# Designing a minibinder against a DUF4123 domain-containing protein

A phenylalanine on a loop is the most distinctive residue of this site on a DUF4123 domain-containing protein from Burkholderiales. The site also takes in strands bearing both acidic and basic side chains. Every structure and outcome here was computed, and none was checked by experiment.

Target: MMWTDVAALAYQPSCAFPESSQLQDNTYRHPRAGWPGRLFAALANCTHFATVRQAVMSRLPFLTLHSDVRDVVYVSWLVDAAAAQRLLPAGVVLWQRDGKTPFTVLTYRHGHFGPALLGPLRKLLPSPLQSNWRLYLDHTPAGAPAVPCVYFLKNIMDSLPHALGTRLFSDILPTHLADNMTLEVTATQARCAITPGAGSAPLLDVQADITAEHGLDADWQQLFGNWRDAVAFLACQDAAIAHVPRNGKLVFGEIDLPVDVGQVQALTALRADCGLLGQLPPLSTPFAFLVPKVAFKALSERLL

Starting binder, 75 residues: MSERREITLYYRNGDPLVISYEADEEIDDVIEAAIERSRQRWLEAPESERASLSTFTDEQLAENVEMLLRRQERR

The predicted pose of the binder on its target:
């Protein structure tokens, strides 16, 4: 009794990250109960498959992905930089100013998302919704080119084939399947929502008015000089990284995302609820904007 | 005189491909030269290194070079 109590306390292993959180955990859980969901989760989380796949794919050309993305709803909060830095693995350095950093959730509609090698057959693929949750880096880690870069915390989609496909054939998109996911953009409003059901997708609920006003709240003006500079920073990024738990490495992906800042529409957030912000408490009002259209390419992916 | 510029293309592994070009050179000519340099590098490499150099198809290499050239022009 006594030595087991002491041994348990004395030998508890340290986490590889400074602090464990749901934001860091990308283990897939299927949104619906039952044996098919257990099968999909076993497949999506299978480290043996991922290891063999990486060994095979490292001898093939990159898998390039294309999508005609529409209605990209961005919502960002300024959060405590020290708290956000603790979510990042060693060697990944957070962008920050005055102890604050942006945390961004973007939600959008794909247009025929899939491998470029399919050519015209890509038109047969569904056009899922996607939400990508990210932090911004000060600089790229060792072994990567020096470009503007983000760290992917979460990725969510509403399509089972895409959620499994991204997990099985990529290390950079640890996709969770939503039980329900919606995105609606009208002439006057943008709305998006994610519900997890029994699954691993995080909760999101955003409602915003489209506005002609290009202003920044005082919190945001401390970091960015004007609305256009904030939008350009938050939207115009050339690369992404993610952590690969099975081997402890980082994966680096090059992106072509030619956002035209001149066509971005301002949003006033009426509601912006993000179920995991308890680990990154906001230090600002939400800053929101809409990118109506952009041709997205994921050009390359490699372990660092 | 025309300004010399550089872009750098990263393979999955090994040394990157550095592409030097004249600022007024046609984009298609720069892309074609990059493809030829990548092919020649593959042909000259020992078999043990060829998997790393097979990172791009010609179409992918063209797509990446075009993107990198557009990024340079935004400056």
């Amino acid at each position: 009794m006594m030595w087991t109590d002491v041994a348990a306390l004395a030998y508890q292993p340290s986490c590889a990250f400074p602090e464990s959180s749901q934001l860091q955990d990308n283990t897939y859980r299927h949104p619906r109960a039952g044996w098919p969901g257990r099968l999909f989760a076993a497949l999506a989380n299978c480290t043996h498959f991922a290891t063999v796949r990486q060994a095979v794919m490292s001898r093939l050309p990159f898998l390039t992905l294309h999508s005609d993305v529409r209605d990209v709803v961005y919502v960002s909060w300024l959060v405590d930089a020290a708290a956000a830095q603790r979510l990042l693995p060693a060697g990944v350095v957070l962008w920050q100013r005055d102890g604050k950093t942006p945390f961004t959730v973007l939600t959008y509609r794909h247009g025929h998302f899939g491998p470029a090698l399919l050519g015209p057959l890509r038109k047969l693929l569904p056009s899922p919704l996607q939400s990508n949750w990210r932090l911004y880096l000060d600089h790229t880690p060792a072994g990567a080119p020096a470009v503007p870069c983000v760290y992917f915390l979460k990725n969510i989609m509403d399509s089972l084939p895409h959620a499994l496909g991204t997990r099985l054939f990529s290390d950079i998109l640890p996709t969770h399947l939503a039980d329900n996911m919606t995105l609606e953009v009208t002439a006057t409003q943008a709305r998006c929502a994610i519900t997890p059901g029994a699954g691993s997708a995080p909760l999101l609920d955003v409602q915003a008015d489209i506005t002609a006003e290009h202003g920044l709240d005082a919190d945001w003006q401390q970091l960015f000089g004007n609305w256009r500079d904030a939008v350009a920073f938050l939207a115009c990024q050339d690369a992404a990284i993610a952590h690969v738990p099975r081997n402890g490495k980082l994966v680096f992906g090059e992106i072509d995302l030619p956002v035209d800042v001149g066509q971005v529409q301002a949003l006033t957030a009426l509601r912006a609820d993000c179920g995991l912000l308890g680990q990154l408490p906001p230090l600002s009002t939400p800053f929101a904007f809409l990118v109506p259209k952009v041709a997205f390419k994921a050009l390359s992916e490699r372990l660092l | 005189m025309s300004e010399r510029r550089e872009i750098t293309l990263y393979y999955r592994n090994g040394d990157p491909l550095v592409i030097s070009y004249e600022a007024d050179e046609e984009i298609d000519d720069v892309i074609e030269a990059a493809i030829e340099r990548s092919r020649q590098r593959w042909l000259e490499a020992p078999e043990s290194e060829r998997a790393s150099l097979s990172t791009f198809t010609d179409e992918q290499l063209a797509e990446n070079v075009e993107m990198l050239l557009r990024r340079q022009e935004r400056r």

In the starting model, binder R12 and residues 55–60 gathered around target P61 and F62, while the binder's third helix lay against the strands. Each candidate was built on the incumbent, the best design up to that point.

1. A33->K/N64->R made predicted affinity far lower. Binder A33, in the first helix, had no steady target contact, while N64, in the third, had rested against target L299. The candidate could not be placed reliably, so contacts offered no explanation.

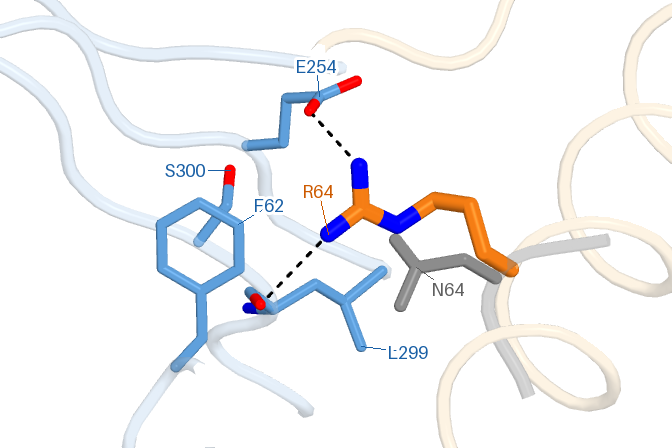
N64->R near target F62, E254, L299 and S300, with the old side chain gray, the new one orange and target residues blue. Here and below, any dashes link polar atoms that lie close in one sampled model; the discussion ignores those that don't recur across predictions.

2. With L9->A/N64->R, the modelled interaction got stronger, and this became the incumbent. Position 9, on the binder's first strand, stayed out of contact. R64 formed a salt bridge with target E254 and a hydrogen bond to the L299 backbone, a plausible source of the gain, though not isolated. Binder R12 also reached the target's E301 backbone, while Y10 left target R302, and R71 gave up E254 and the D238 backbone.

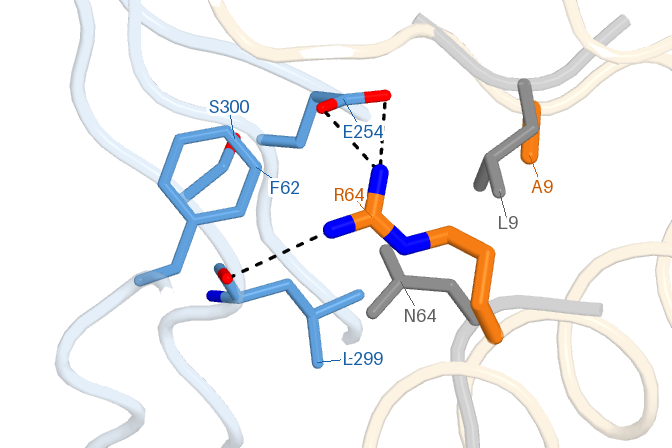
N64->R/L9->A, with target F62, E254, L299 and S300.

3. R70->Y/R71->M/R74->L was expected to hurt badly, and no dependable pose emerged. Along the binder's third helix, R70 had paired with target D256, and R71 and R74 with D238. Removing so much positive charge opposite these aspartates probably explained the loss.

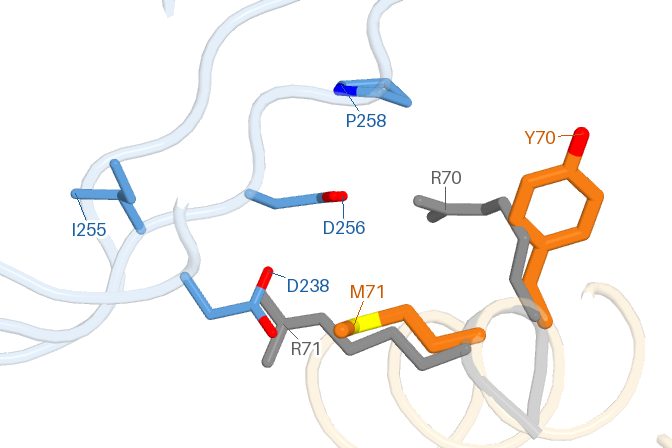
R71->M/R70->Y overlaid on the earlier pose, with target D238, I255, D256 and P258.

4. Predicted affinity fell sharply with R12->M/E63->H, leaving the binding mode uncertain. From its loop, binder R12 had hydrogen-bonded to the backbone of target M57, S58, L60 and E301, which methionine's side chain cannot do. E63, in the third helix, had a hydrogen bond to target H66 and a salt bridge with K297. Either loss could have been responsible.

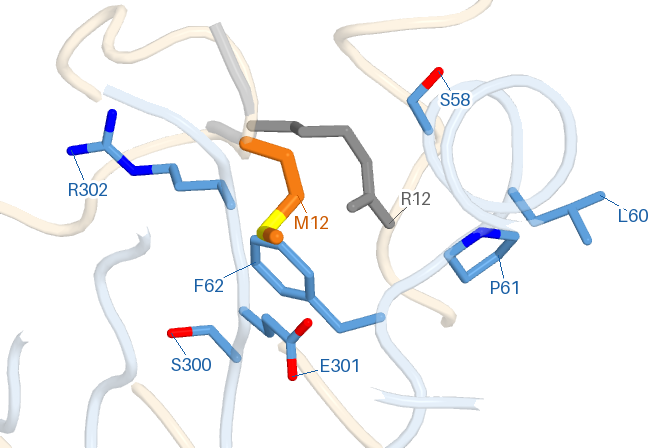
R12->M overlaid on the earlier pose, with target S58, L60, P61, F62 and E301.

5. E63->A/R64->K left the modelled interaction much weaker, with no trustworthy placement. Alanine could not reach target H66 or K297. Lysine kept the charge at binder position 64, but may have been less able than arginine to engage target E254 and the L299 backbone together.

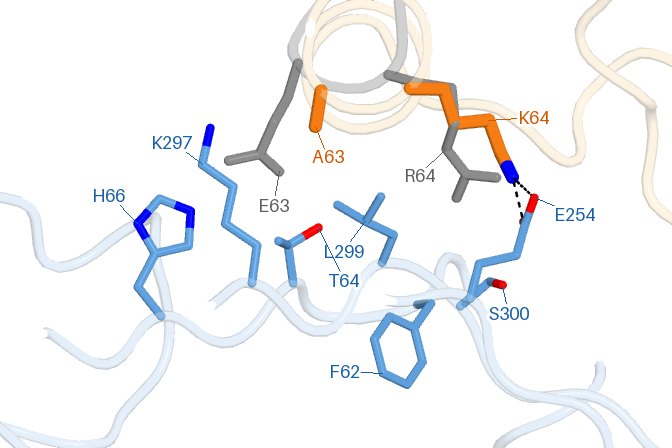
R64->K/E63->A, with target H66, E254, K297 and L299.

6. For T57->S/M67->S/R70->K, predicted affinity was far lower and the pose unresolved. Binder T57 had lain against target P61, and M67 against D256 and L299. The serines presumably gave up packing surface, while lysine shortened the side chain that had paired with D256.

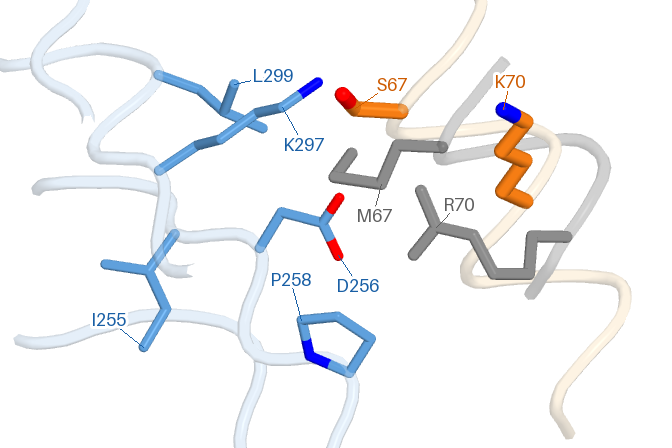
M67->S/R70->K, with target I255, D256, P258, K297 and L299.

7. Y11->F/F56->Y/E63->Y was expected to hurt severely, and the model found no convincing complex. Binder Y11 had only grazed target R302, and F56 had leaned on F62. Those aromatic swaps were conservative, so the lost charge opposite target K297 was the likelier cause, though unproven.

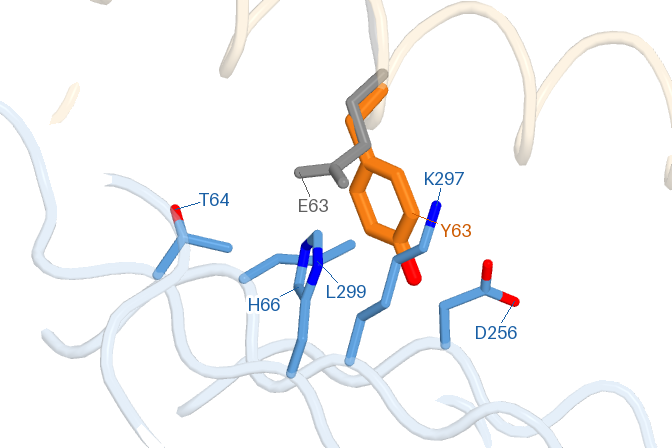
E63->Y overlaid on the earlier pose, with target T64, H66, D256, K297 and L299.

8. E25->A/A33->K/T55->S raised predicted affinity and was carried forward. Binder positions 25 and 33 made no steady target contact. In the loop, S55 kept threonine's packing and backbone-to-backbone hydrogen bond with target F62, so contacts did not explain the gain. Both mutations from candidate 1 were now in the incumbent, showing that their effect depended on context.

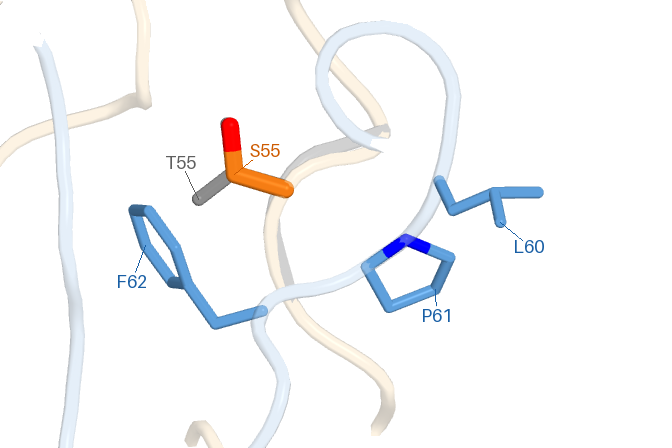
T55->S beside target L60, P61 and F62.

9. The modelled interaction weakened greatly with Y11->D/R12->W/E63->Q, and no pose was credible. Binder Y11 had been marginal, but R12's hydrogen bonds by now extended to the target P61 backbone, a network tryptophan was unlikely to reproduce. Glutamine kept E63's shape without the charge to pair with target K297.

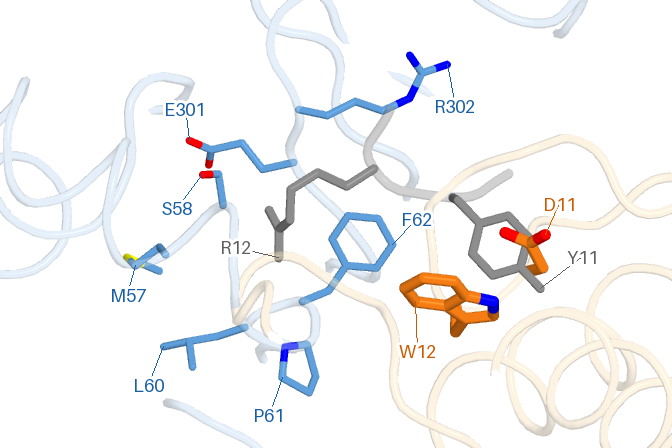
R12->W/Y11->D overlaid on the earlier pose, with target M57, S58, L60, P61, F62 and R302.

10. T57->I/R71->K gave much lower predicted affinity. Binder I57 still touched target P61, and K71 retained the salt bridge with D238 and the hydrogen bond to the I255 backbone. Elsewhere, binder Q60 gained contacts with target L63 and T64, but R12 lost its bonds to S58 and P61, and S55 its bond to F62. A bulkier residue 57 may have shifted the binder on this loop.

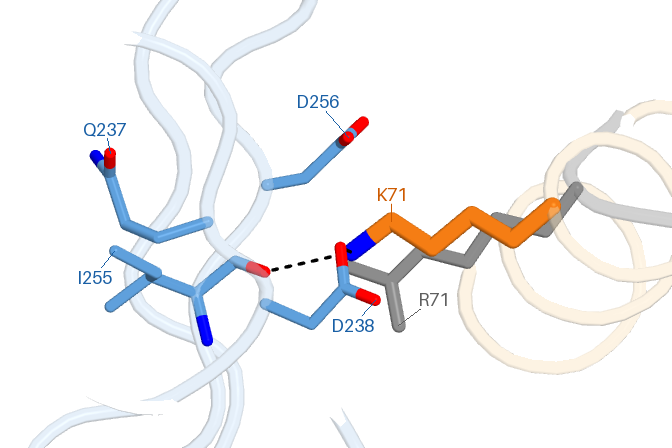
R71->K, with target Q237, D238, I255 and D256.

11. F56->W/Q60->E was expected to hurt a great deal. Binder W56 no longer rested on target F62. Q60, in the third helix, had hydrogen-bonded to the F62 backbone and to T64, whereas glutamate, lacking the amide donor, merely brushed T64. Binder R12 also lost its bonds to target M57 and L60, suggesting a wider loosening.

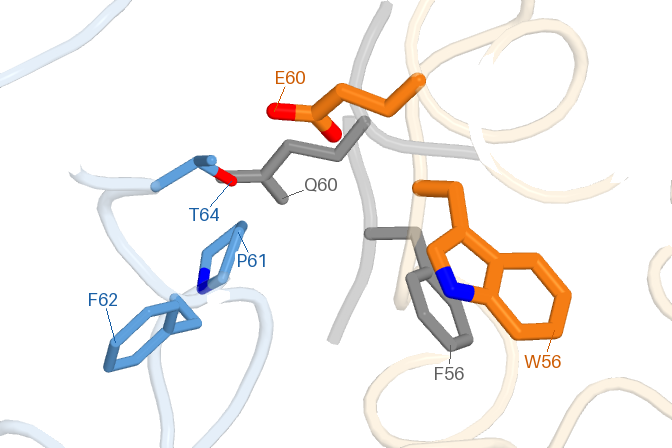
Q60->E/F56->W beside target P61, F62 and T64.

12. With R12->P/S52->P, predicted affinity dropped steeply. Binder P12 made none of arginine's hydrogen bonds and hardly reached target R302. Position 52 stayed off the target, but proline there may have distorted the binder's second helix, since nearby S55 and F56 both lost target F62.

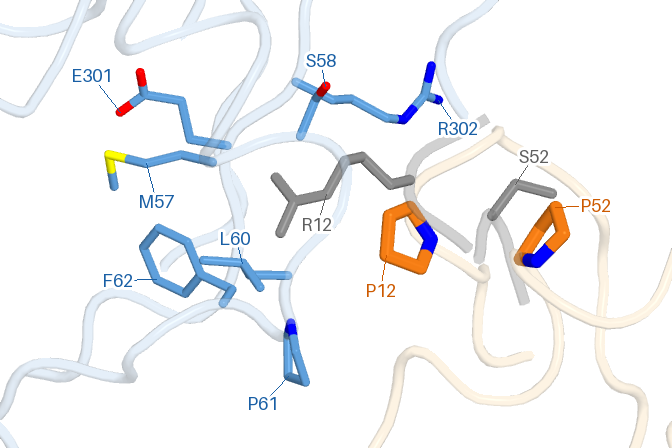
R12->P/S52->P, with target M57, S58, L60, P61, F62 and R302.

13. R12->V/S55->V made the modelled interaction far weaker, and the binder had no reliable position. Valine at 12 could not supply arginine's bonds to the target backbone. At 55 it resembled the tolerated threonine in size, so suspicion fell mainly on position 12.

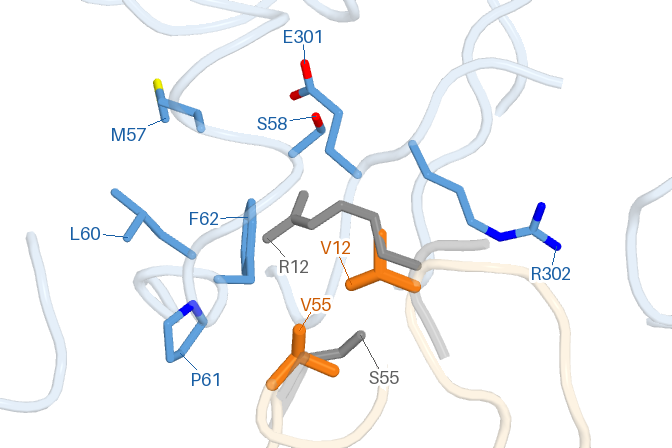
R12->V/S55->V, with target M57, S58, L60, P61, F62 and E301.

14. Predicted affinity was much lower for Y10->E/R12->W/E63->Q. Binder E10 kept tyrosine's contact with target P145 and paired with R302, but sat near the like-charged E254. W12 lay against target L60 and P61, hydrogen-bonding only to L60, and Q63 scarcely met H66 or K297. Binder S55 and F56 let go of target F62. New contacts from binder R70 to target P258 and R71 to E254 evidently did not compensate.

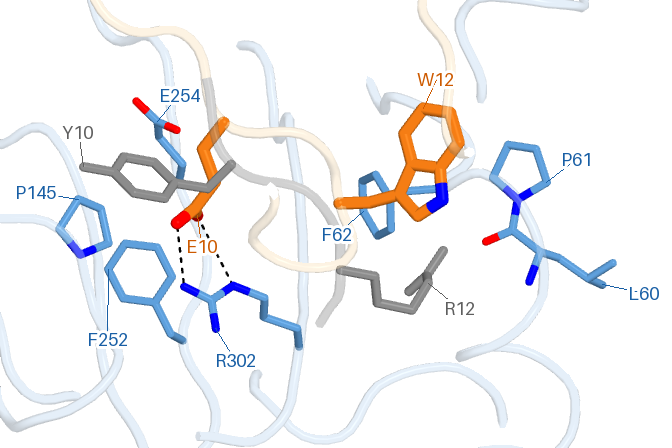
R12->W/Y10->E, with target L60, P61, F62, P145, E254 and R302.

15. S52->A/R74->T was expected to help, and it replaced the incumbent. Neither binder position held a steady contact before or after, R74 having already lost its earlier salt bridge. The terminal R75 now paired with target D238, while R12 lost its bond to P61. That new pairing, or alanine's preference for helices, might have contributed.

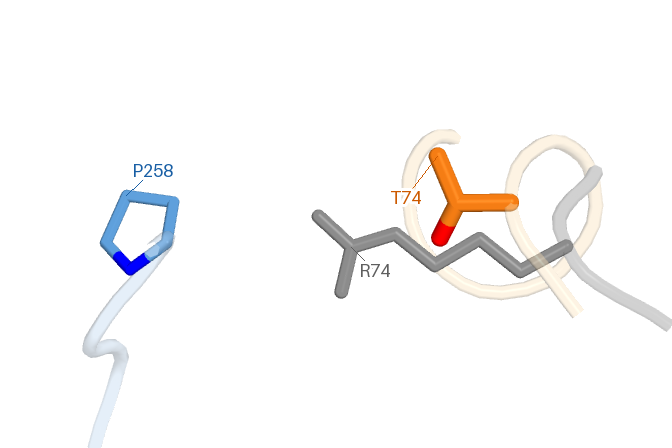
R74->T near target P258.

16. Under R12->F/R71->K, the modelled interaction became much weaker and its geometry uncertain. Lysine had preserved binder R71's contacts in candidate 10, although that design also fared badly. The likelier cause here was phenylalanine's inability to hydrogen-bond to the target backbone.

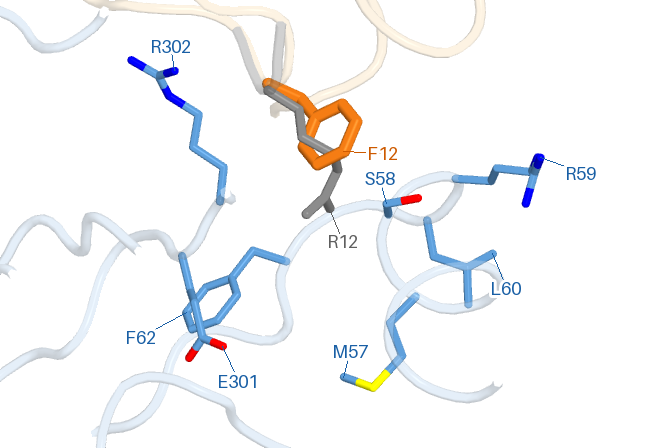
R12->F, with target M57, S58, R59, L60, F62 and E301.

The best design was candidate 15, carrying L9->A/E25->A/A33->K/S52->A/T55->S/N64->R/R74->T. It had a confidently modelled interface and far higher predicted affinity than the start.

Final binder: MSERREITAYYRNGDPLVISYEADAEIDDVIEKAIERSRQRWLEAPESERAALSSFTDEQLAERVEMLLRRQETR

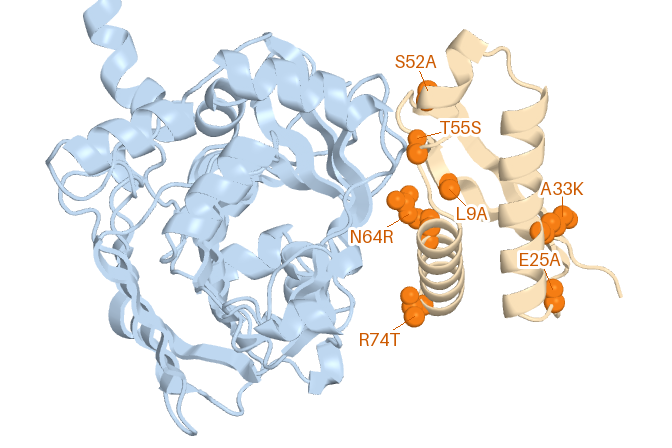
The final complex, with the target pale blue, the binder pale orange and side chains that differ from the start as orange spheres.

No mutation was tested alone, so the lessons rested on recurring patterns. Around target F62, the predictions favored arginine at binder position 12, bonding to the backbone of M57, S58, L60 and E301. They also favored a small hydroxyl residue at 55, phenylalanine at 56, threonine at 57 and glutamine at 60.

Along the third helix, they favored complementary charges: binder E63 facing target H66 and K297, R64 facing E254, R70 facing D256, and R71 and R75 facing D238. Binder M67 supplied packing against target D256 and L299, and Y10 against P145. The changes to avoid were those that accompanied large predicted losses: replacing R12, neutralizing E63, enlarging the side chains facing target P61 and F62, and trading arginines 64, 70 or 71 for other residues, even lysine.